Biochemist: The target is a ubiquitin-like domain-containing protein from Wallemia: MVLNINKKINFNYKASNIQIPFNNSSQPLYQLLEKLSTQLSIPQDQFKLIYKGLVIRDSSRSLDDLKISNNSTIMVLVNHSQNIDKQQQLVNTIENILNNNVLPLQPQLEQFESSPTEQSKLVLQELLLQSILKLDSIILPSEFNQARDVRKHSIKTTQSFLDRLDNVSQLK

The starting binder is a nanobody, numbered sequentially along its chain: QLQLVESGGGLVQAGGSMRLSCAASRNINYYIVGWHRQAPGKQRELVAKIAYTVTSYADSVKGRFTISRDNTKNTVYLQMNSLKVEDTAVYYCAAKLLDEDDPYWGQGTQVTVSS

Structural biologist: All the structures and binding effects we discuss are computed, and none is measured.

Biochemist: The first round changes binder Tyr30 to Arg. Is that an improvement or a regression?

Structural biologist: A predicted regression. Tyr30, in CDR1, has no consistent contact with the target, and the variant cannot be placed reliably, so the contacts don't explain the loss. The starting design remains the parent, the design we build on.

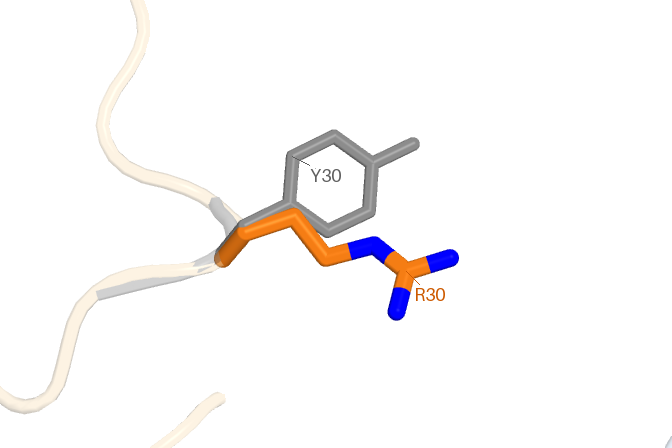
Binder Tyr30 (gray) to Arg (orange), overlaid on the parent's pose; target residues, blue in close-ups, are too distant to appear. Each close-up shows one of several predicted models, with close polar atoms joined by dashes; the description keeps to bonds found in a majority of the models.

Biochemist: With Ile32 to Asn and Lys49 to Tyr, would the complex be more or less stable?

Structural biologist: Less stable, by prediction. Ile32 in CDR1 rests against target Asp136, while Lys49 in CDR2 forms a salt bridge with that aspartate and lies against target Leu133. The variant's pose is uncertain. Losing the charge pair is a plausible cause, but neither mutation is tested alone.

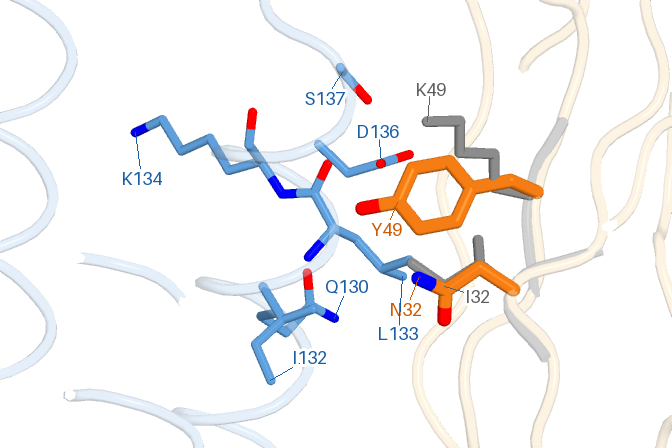
Lys49 to Tyr and Ile32 to Asn, overlaid on the parent's pose near target Leu133, Asp136 and Ser137.

Biochemist: Gain, loss or no change from Val54 to Phe with Lys96 to Tyr?

Structural biologist: A predicted loss. Val54 in CDR2 nestles among target Glu126, Leu129, Gln130 and Leu133, and Lys96 in CDR3 also pairs with target Asp136. No dependable pose emerges. The phenyl ring may crowd the helix, or the binder may miss the lysine's charge.

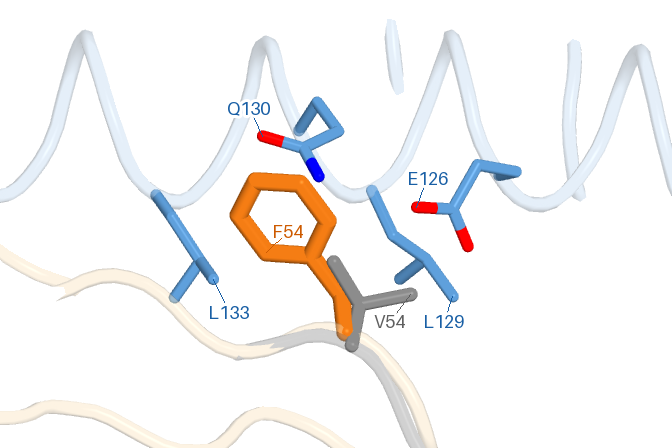
Val54 to Phe on the parent's pose, with target Glu126, Leu129, Gln130 and Leu133.

Biochemist: Does Tyr52 to Phe with Leu98 to Asn improve on the parent or fall behind?

Structural biologist: It is predicted to fall behind. Tyr52 in CDR2 leans on target Leu129, and Leu98 in CDR3 just grazes target Ile132, Ile155 and Gln159. The new contacts are uncertain. A polar asparagine may suit that largely hydrophobic patch poorly, though the missing tyrosine hydroxyl could also matter.

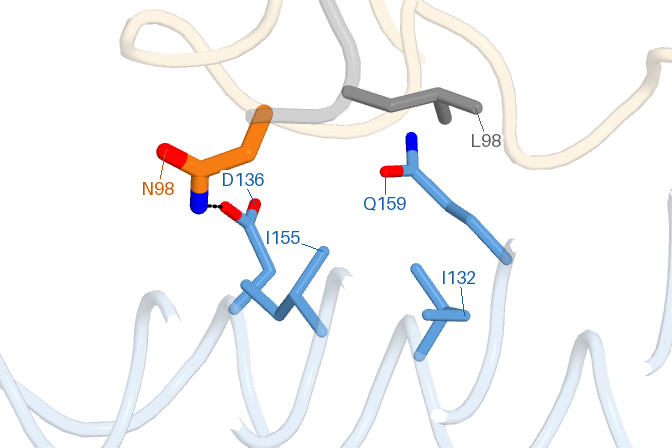
Leu98 to Asn, with target Ile132, Ile155 and Gln159.

Biochemist: Would Val54 to Ala with Asp99 to Lys stabilize or destabilize the complex?

Structural biologist: Destabilize it, as modelled. Asp99 in CDR3 lies at the edge of contact with target Lys152, Ile155 and Lys156. Without a trustworthy pose, I can only infer that those lysines repel the new one, or that alanine fills too little of the valine's space.

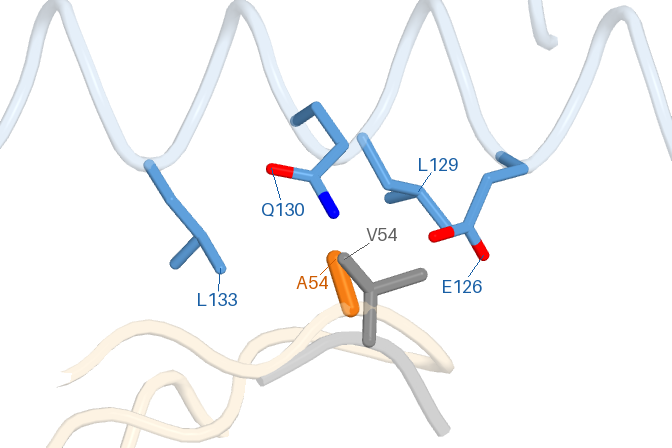
Val54 to Ala on the parent's pose, beside target Glu126, Leu129, Gln130 and Leu133.

Biochemist: Is there a gain, a loss or no change from Asp101 to Gln?

Structural biologist: Essentially no predicted change. Asp101 in CDR3 forms salt bridges with target Arg148 and Arg151, whereas glutamine only brushes Arg148. Those bridges seem to add little net stability, perhaps because pairing charges means giving up water around them. The parent stays.

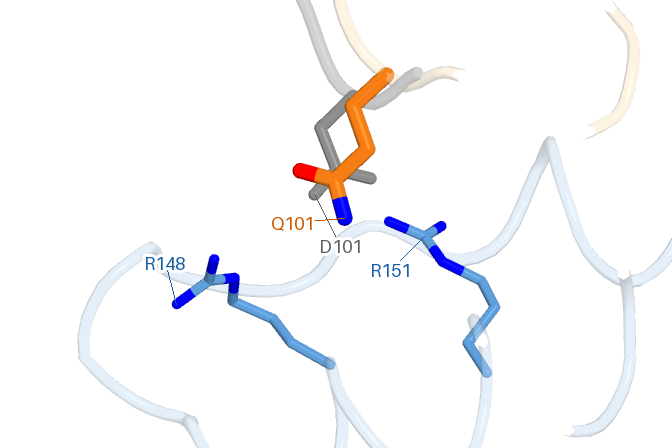
Asp101 to Gln, with target Arg148 and Arg151.

Biochemist: For binding, is Asp99 to Pro a step forward or back?

Structural biologist: A predicted step back. The aspartate's light contacts hardly account for it, and the variant has no convincing placement. Proline removes a negative charge near the target's lysines and restricts the loop's backbone, and either could hurt.

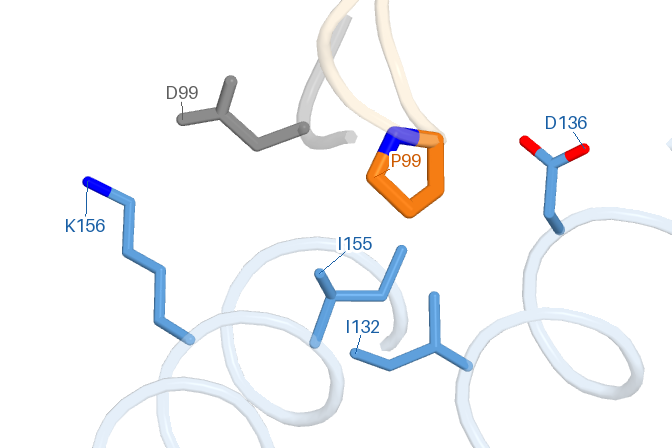
Asp99 to Pro on the parent's pose, with target Ile132, Asp136, Ile155 and Lys156.

Biochemist: If Lys96 to Arg goes in, is the complex more or less stable?

Structural biologist: It is computed to be less stable. Lysine forms a salt bridge with target Asp136, but I can't tell whether arginine does, because its pose is unreliable. Since the charge is retained, side-chain size or geometry probably matters here.

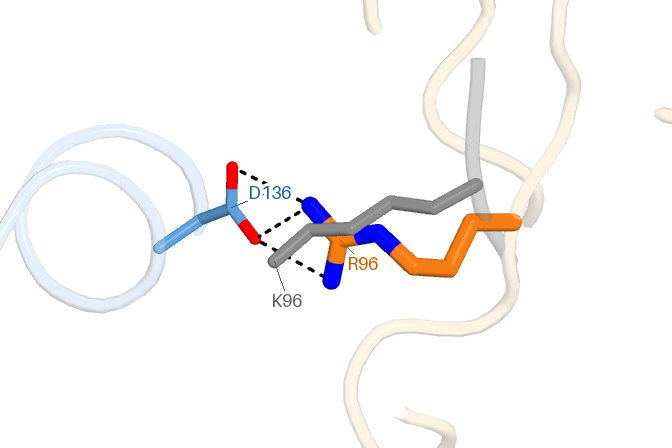
Lys96 to Arg, with target Asp136.

Biochemist: Gain, loss or no change from Leu98 to Trp?

Structural biologist: A predicted gain, and this becomes the parent. Where leucine scarcely reaches the surface, tryptophan settles against target Leu129, Ile132, Gln159 and Leu162. Its broad ring probably covers hydrophobic surface that leucine leaves open. CDR1 gains contacts too: binder Tyr30 meets target Gln159 and hydrogen-bonds to target Asp163, while binder Ile32 reaches target Ile132.

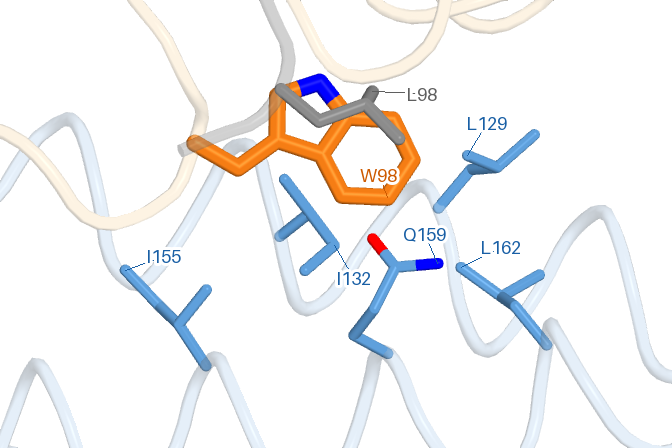
Leu98 to Trp, with target Leu129, Ile132, Gln159 and Leu162.

Biochemist: Is Val54 to Thr with Trp98 to Leu an improvement or a regression?

Structural biologist: A large predicted regression. The variant has no well-defined pose. Restoring leucine removes the ring that just helped, while threonine puts a hydroxyl where valine meets target Leu129 and Leu133. The reversal probably contributes, but the threonine's share is unknown.

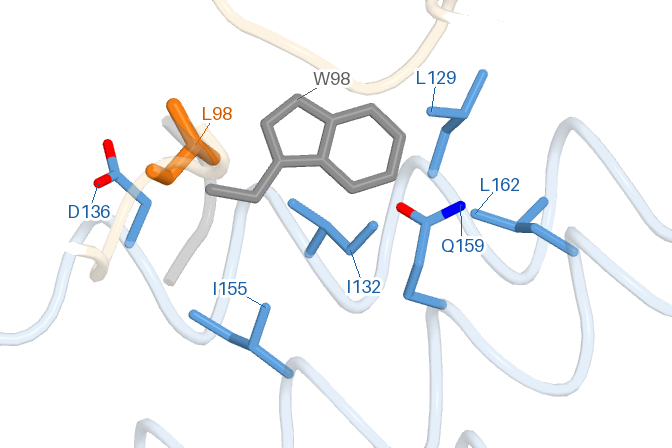
Trp98 to Leu, with target Leu129, Ile132, Gln159 and Leu162.

Biochemist: Would Tyr30 to Lys with Asp99 to Glu make the complex more or less stable?

Structural biologist: About equally stable in the prediction, so neither is kept. Lys30 gives up the tyrosine's contacts with target Gln159 and Asp163, and Glu99 only skims target Lys152 and Ile155. The tyrosine's contacts look dispensable and either acid seems acceptable at 99, unless opposing effects cancel.

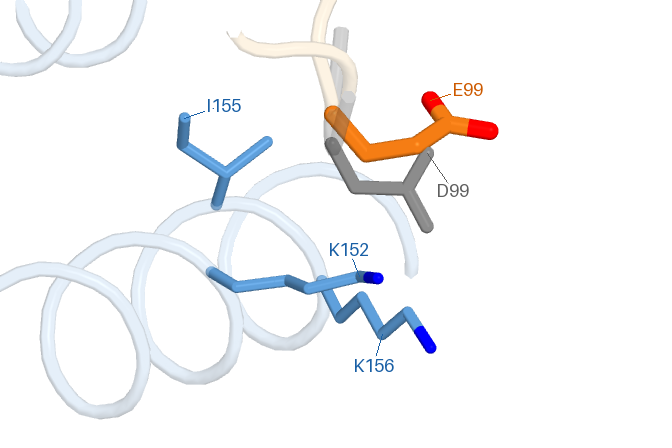
Asp99 to Glu, with target Lys152, Ile155 and Lys156.

Biochemist: Does Val54 to Leu with Asp99 to Ala bring a gain, a loss or no change?

Structural biologist: A large computed loss. The variant's contacts can't be assigned with confidence. Leucine may fit the valine's niche badly, and alanine removes the acid near target Lys152 and Lys156, but this round cannot separate the two.

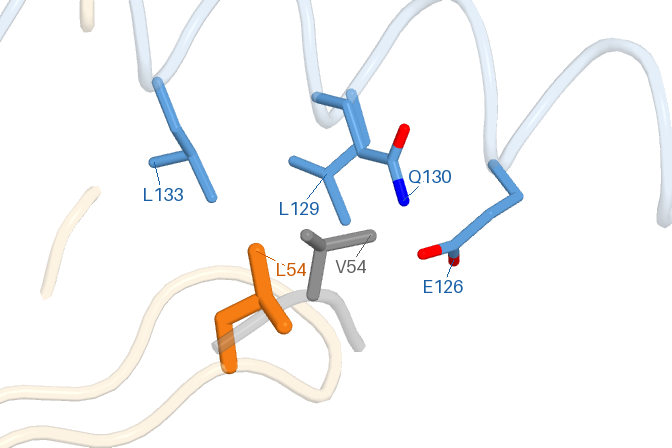
Val54 to Leu, with target Glu126, Leu129, Gln130 and Leu133.

Biochemist: With Trp98 in the parent, is Asp99 to Pro better or worse for binding?

Structural biologist: Far worse, by prediction. Again the aspartate makes only glancing contacts, and proline leaves the pose unresolved. The tryptophan apparently cannot make up for the lost charge or altered backbone.

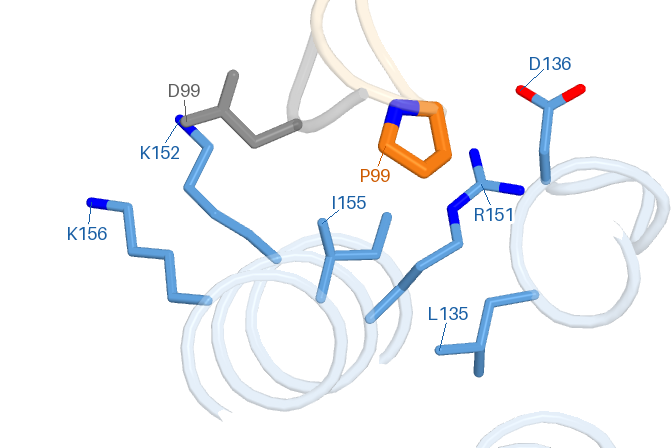
Asp99 to Pro on the parent's pose, near target Lys152, Ile155 and Lys156.

Biochemist: Would Tyr30 to Arg with Trp98 to Tyr leave the complex more or less stable?

Structural biologist: More stable, as modelled, and both carry forward. Arg30 makes a salt bridge with target Asp163, replacing the tyrosine's hydrogen bond there and its contact with target Gln159. Tyr98 still lies against target Leu129, Ile132 and Gln159, though no longer Leu162.

Tyr30 to Arg alone is unfavorable in the starting design, so an aromatic residue at 98 may help bring CDR1 within reach of the target's aspartate. That is an inference, and neither mutation can take sole credit.

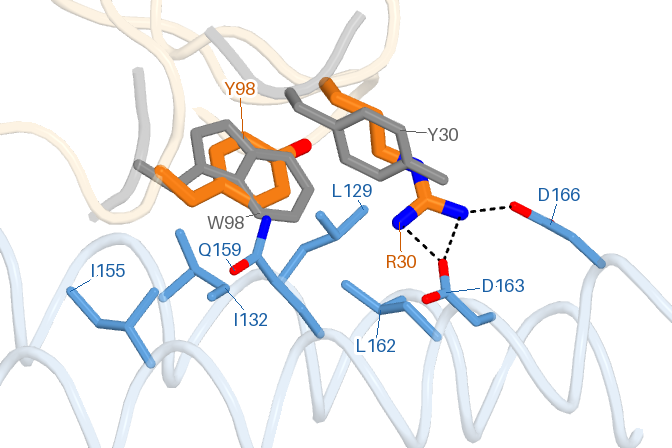
Trp98 to Tyr and Tyr30 to Arg, with target Leu129, Ile132, Gln159 and Asp163.

Biochemist: Gain, loss or no change from Tyr52 to Arg with Asp101 to Glu?

Structural biologist: A predicted gain, giving a new parent. Tyr52 by now rests against target Gln125 and Leu129. Arginine keeps the Leu129 contact, hydrogen-bonds to Gln125 and adds a salt bridge with target Asp166, a setting that suits its hydrocarbon stem and charged tip. Glu101 preserves the bridges to target Arg148 and Arg151. The new contacts are at position 52, but its contribution isn't isolated.

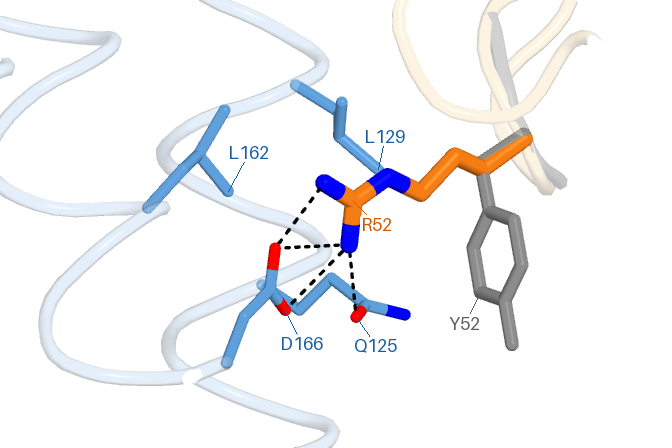
Tyr52 to Arg, with target Gln125, Leu129, Leu162 and Asp166.

Biochemist: Is Thr53 to Met an improvement or a regression?

Structural biologist: Neither; it is predicted to perform on par and isn't adopted. Thr53 in CDR2 lightly touches target Gln125, Glu126 and Leu129. Methionine sits more fully against Gln125 and Leu129, but binder Arg52 loses its hydrogen bond to Gln125, so the effects may offset each other.

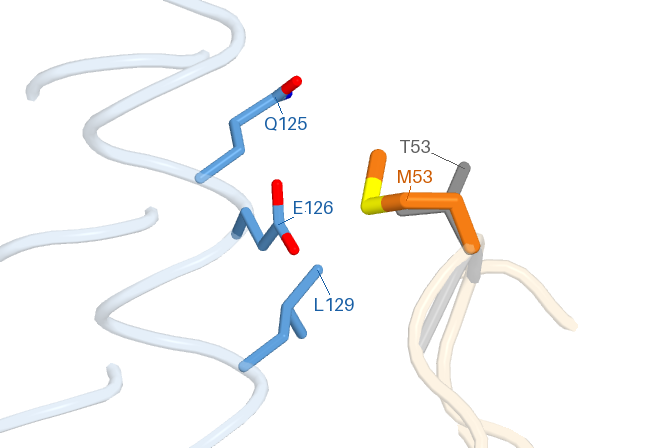
Thr53 to Met, with target Gln125, Glu126 and Leu129.

Biochemist: With Tyr98 to Asn, would the complex be more or less stable?

Structural biologist: Much less stable, by prediction. Asparagine touches target Ile132 and hydrogen-bonds to target Gln159, but loses target Leu129. Elsewhere, the hydrogen bonds from binder Lys49 to target Ser137 and from binder Arg52 to target Gln125 disappear, as does binder Asp99's packing against target Ile155. The ring seems to help seat the wider interface.

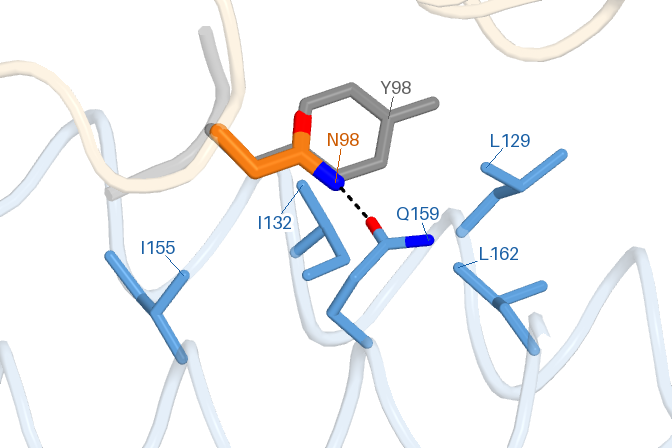
Tyr98 to Asn, with target Leu129, Ile132, Ile155 and Gln159.

Biochemist: Which design comes out best overall?

Structural biologist: The one combining Tyr30 to Arg, Tyr52 to Arg, Leu98 to Tyr and Asp101 to Glu. It is predicted to bind far better than the start, with a confidently modelled interface.

Its sequence is: QLQLVESGGGLVQAGGSMRLSCAASRNINRYIVGWHRQAPGKQRELVAKIARTVTSYADSVKGRFTISRDNTKNTVYLQMNSLKVEDTAVYYCAAKLYDEEDPYWGQGTQVTVSS

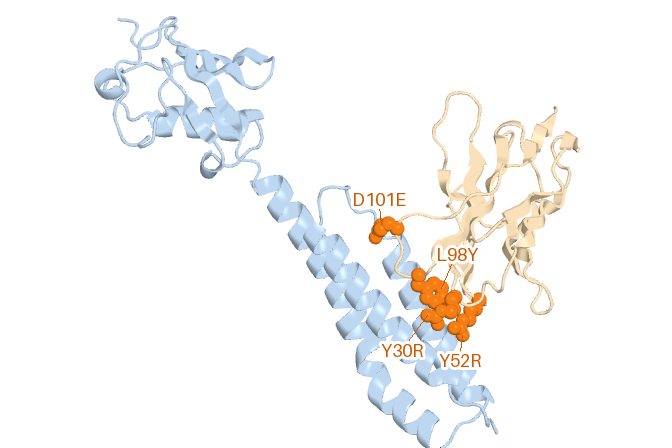
The whole final complex, with the target pale blue, the binder pale orange and the side chains that differ from the start as orange spheres.

Biochemist: So what does this target want from a binder?

Structural biologist: The predictions favor covering the hydrophobic surface of its helices and pairing with the charges nearby. The clearest preference is an aromatic ring at binder position 98, tryptophan or tyrosine, against target Leu129, Ile132 and Gln159. Binder Ile32, Ala51 and Val54 cover the adjoining surface around target Leu133.

The favored design meets the target's acids with basic side chains: binder Lys49 and Lys96 at Asp136, binder Arg52 at Asp166 and, with the ring at 98 present, binder Arg30 at Asp163. An acid at binder position 99, near target Lys156, looks worth keeping. Position 101 is more forgiving, accepting either acid or glutamine.

The predictions argue against leucine or asparagine at 98, proline at 99 and even the conservative arginine at 96. Keeping the compact Val54 is also prudent, since every replacement tried fares worse, although always alongside another mutation.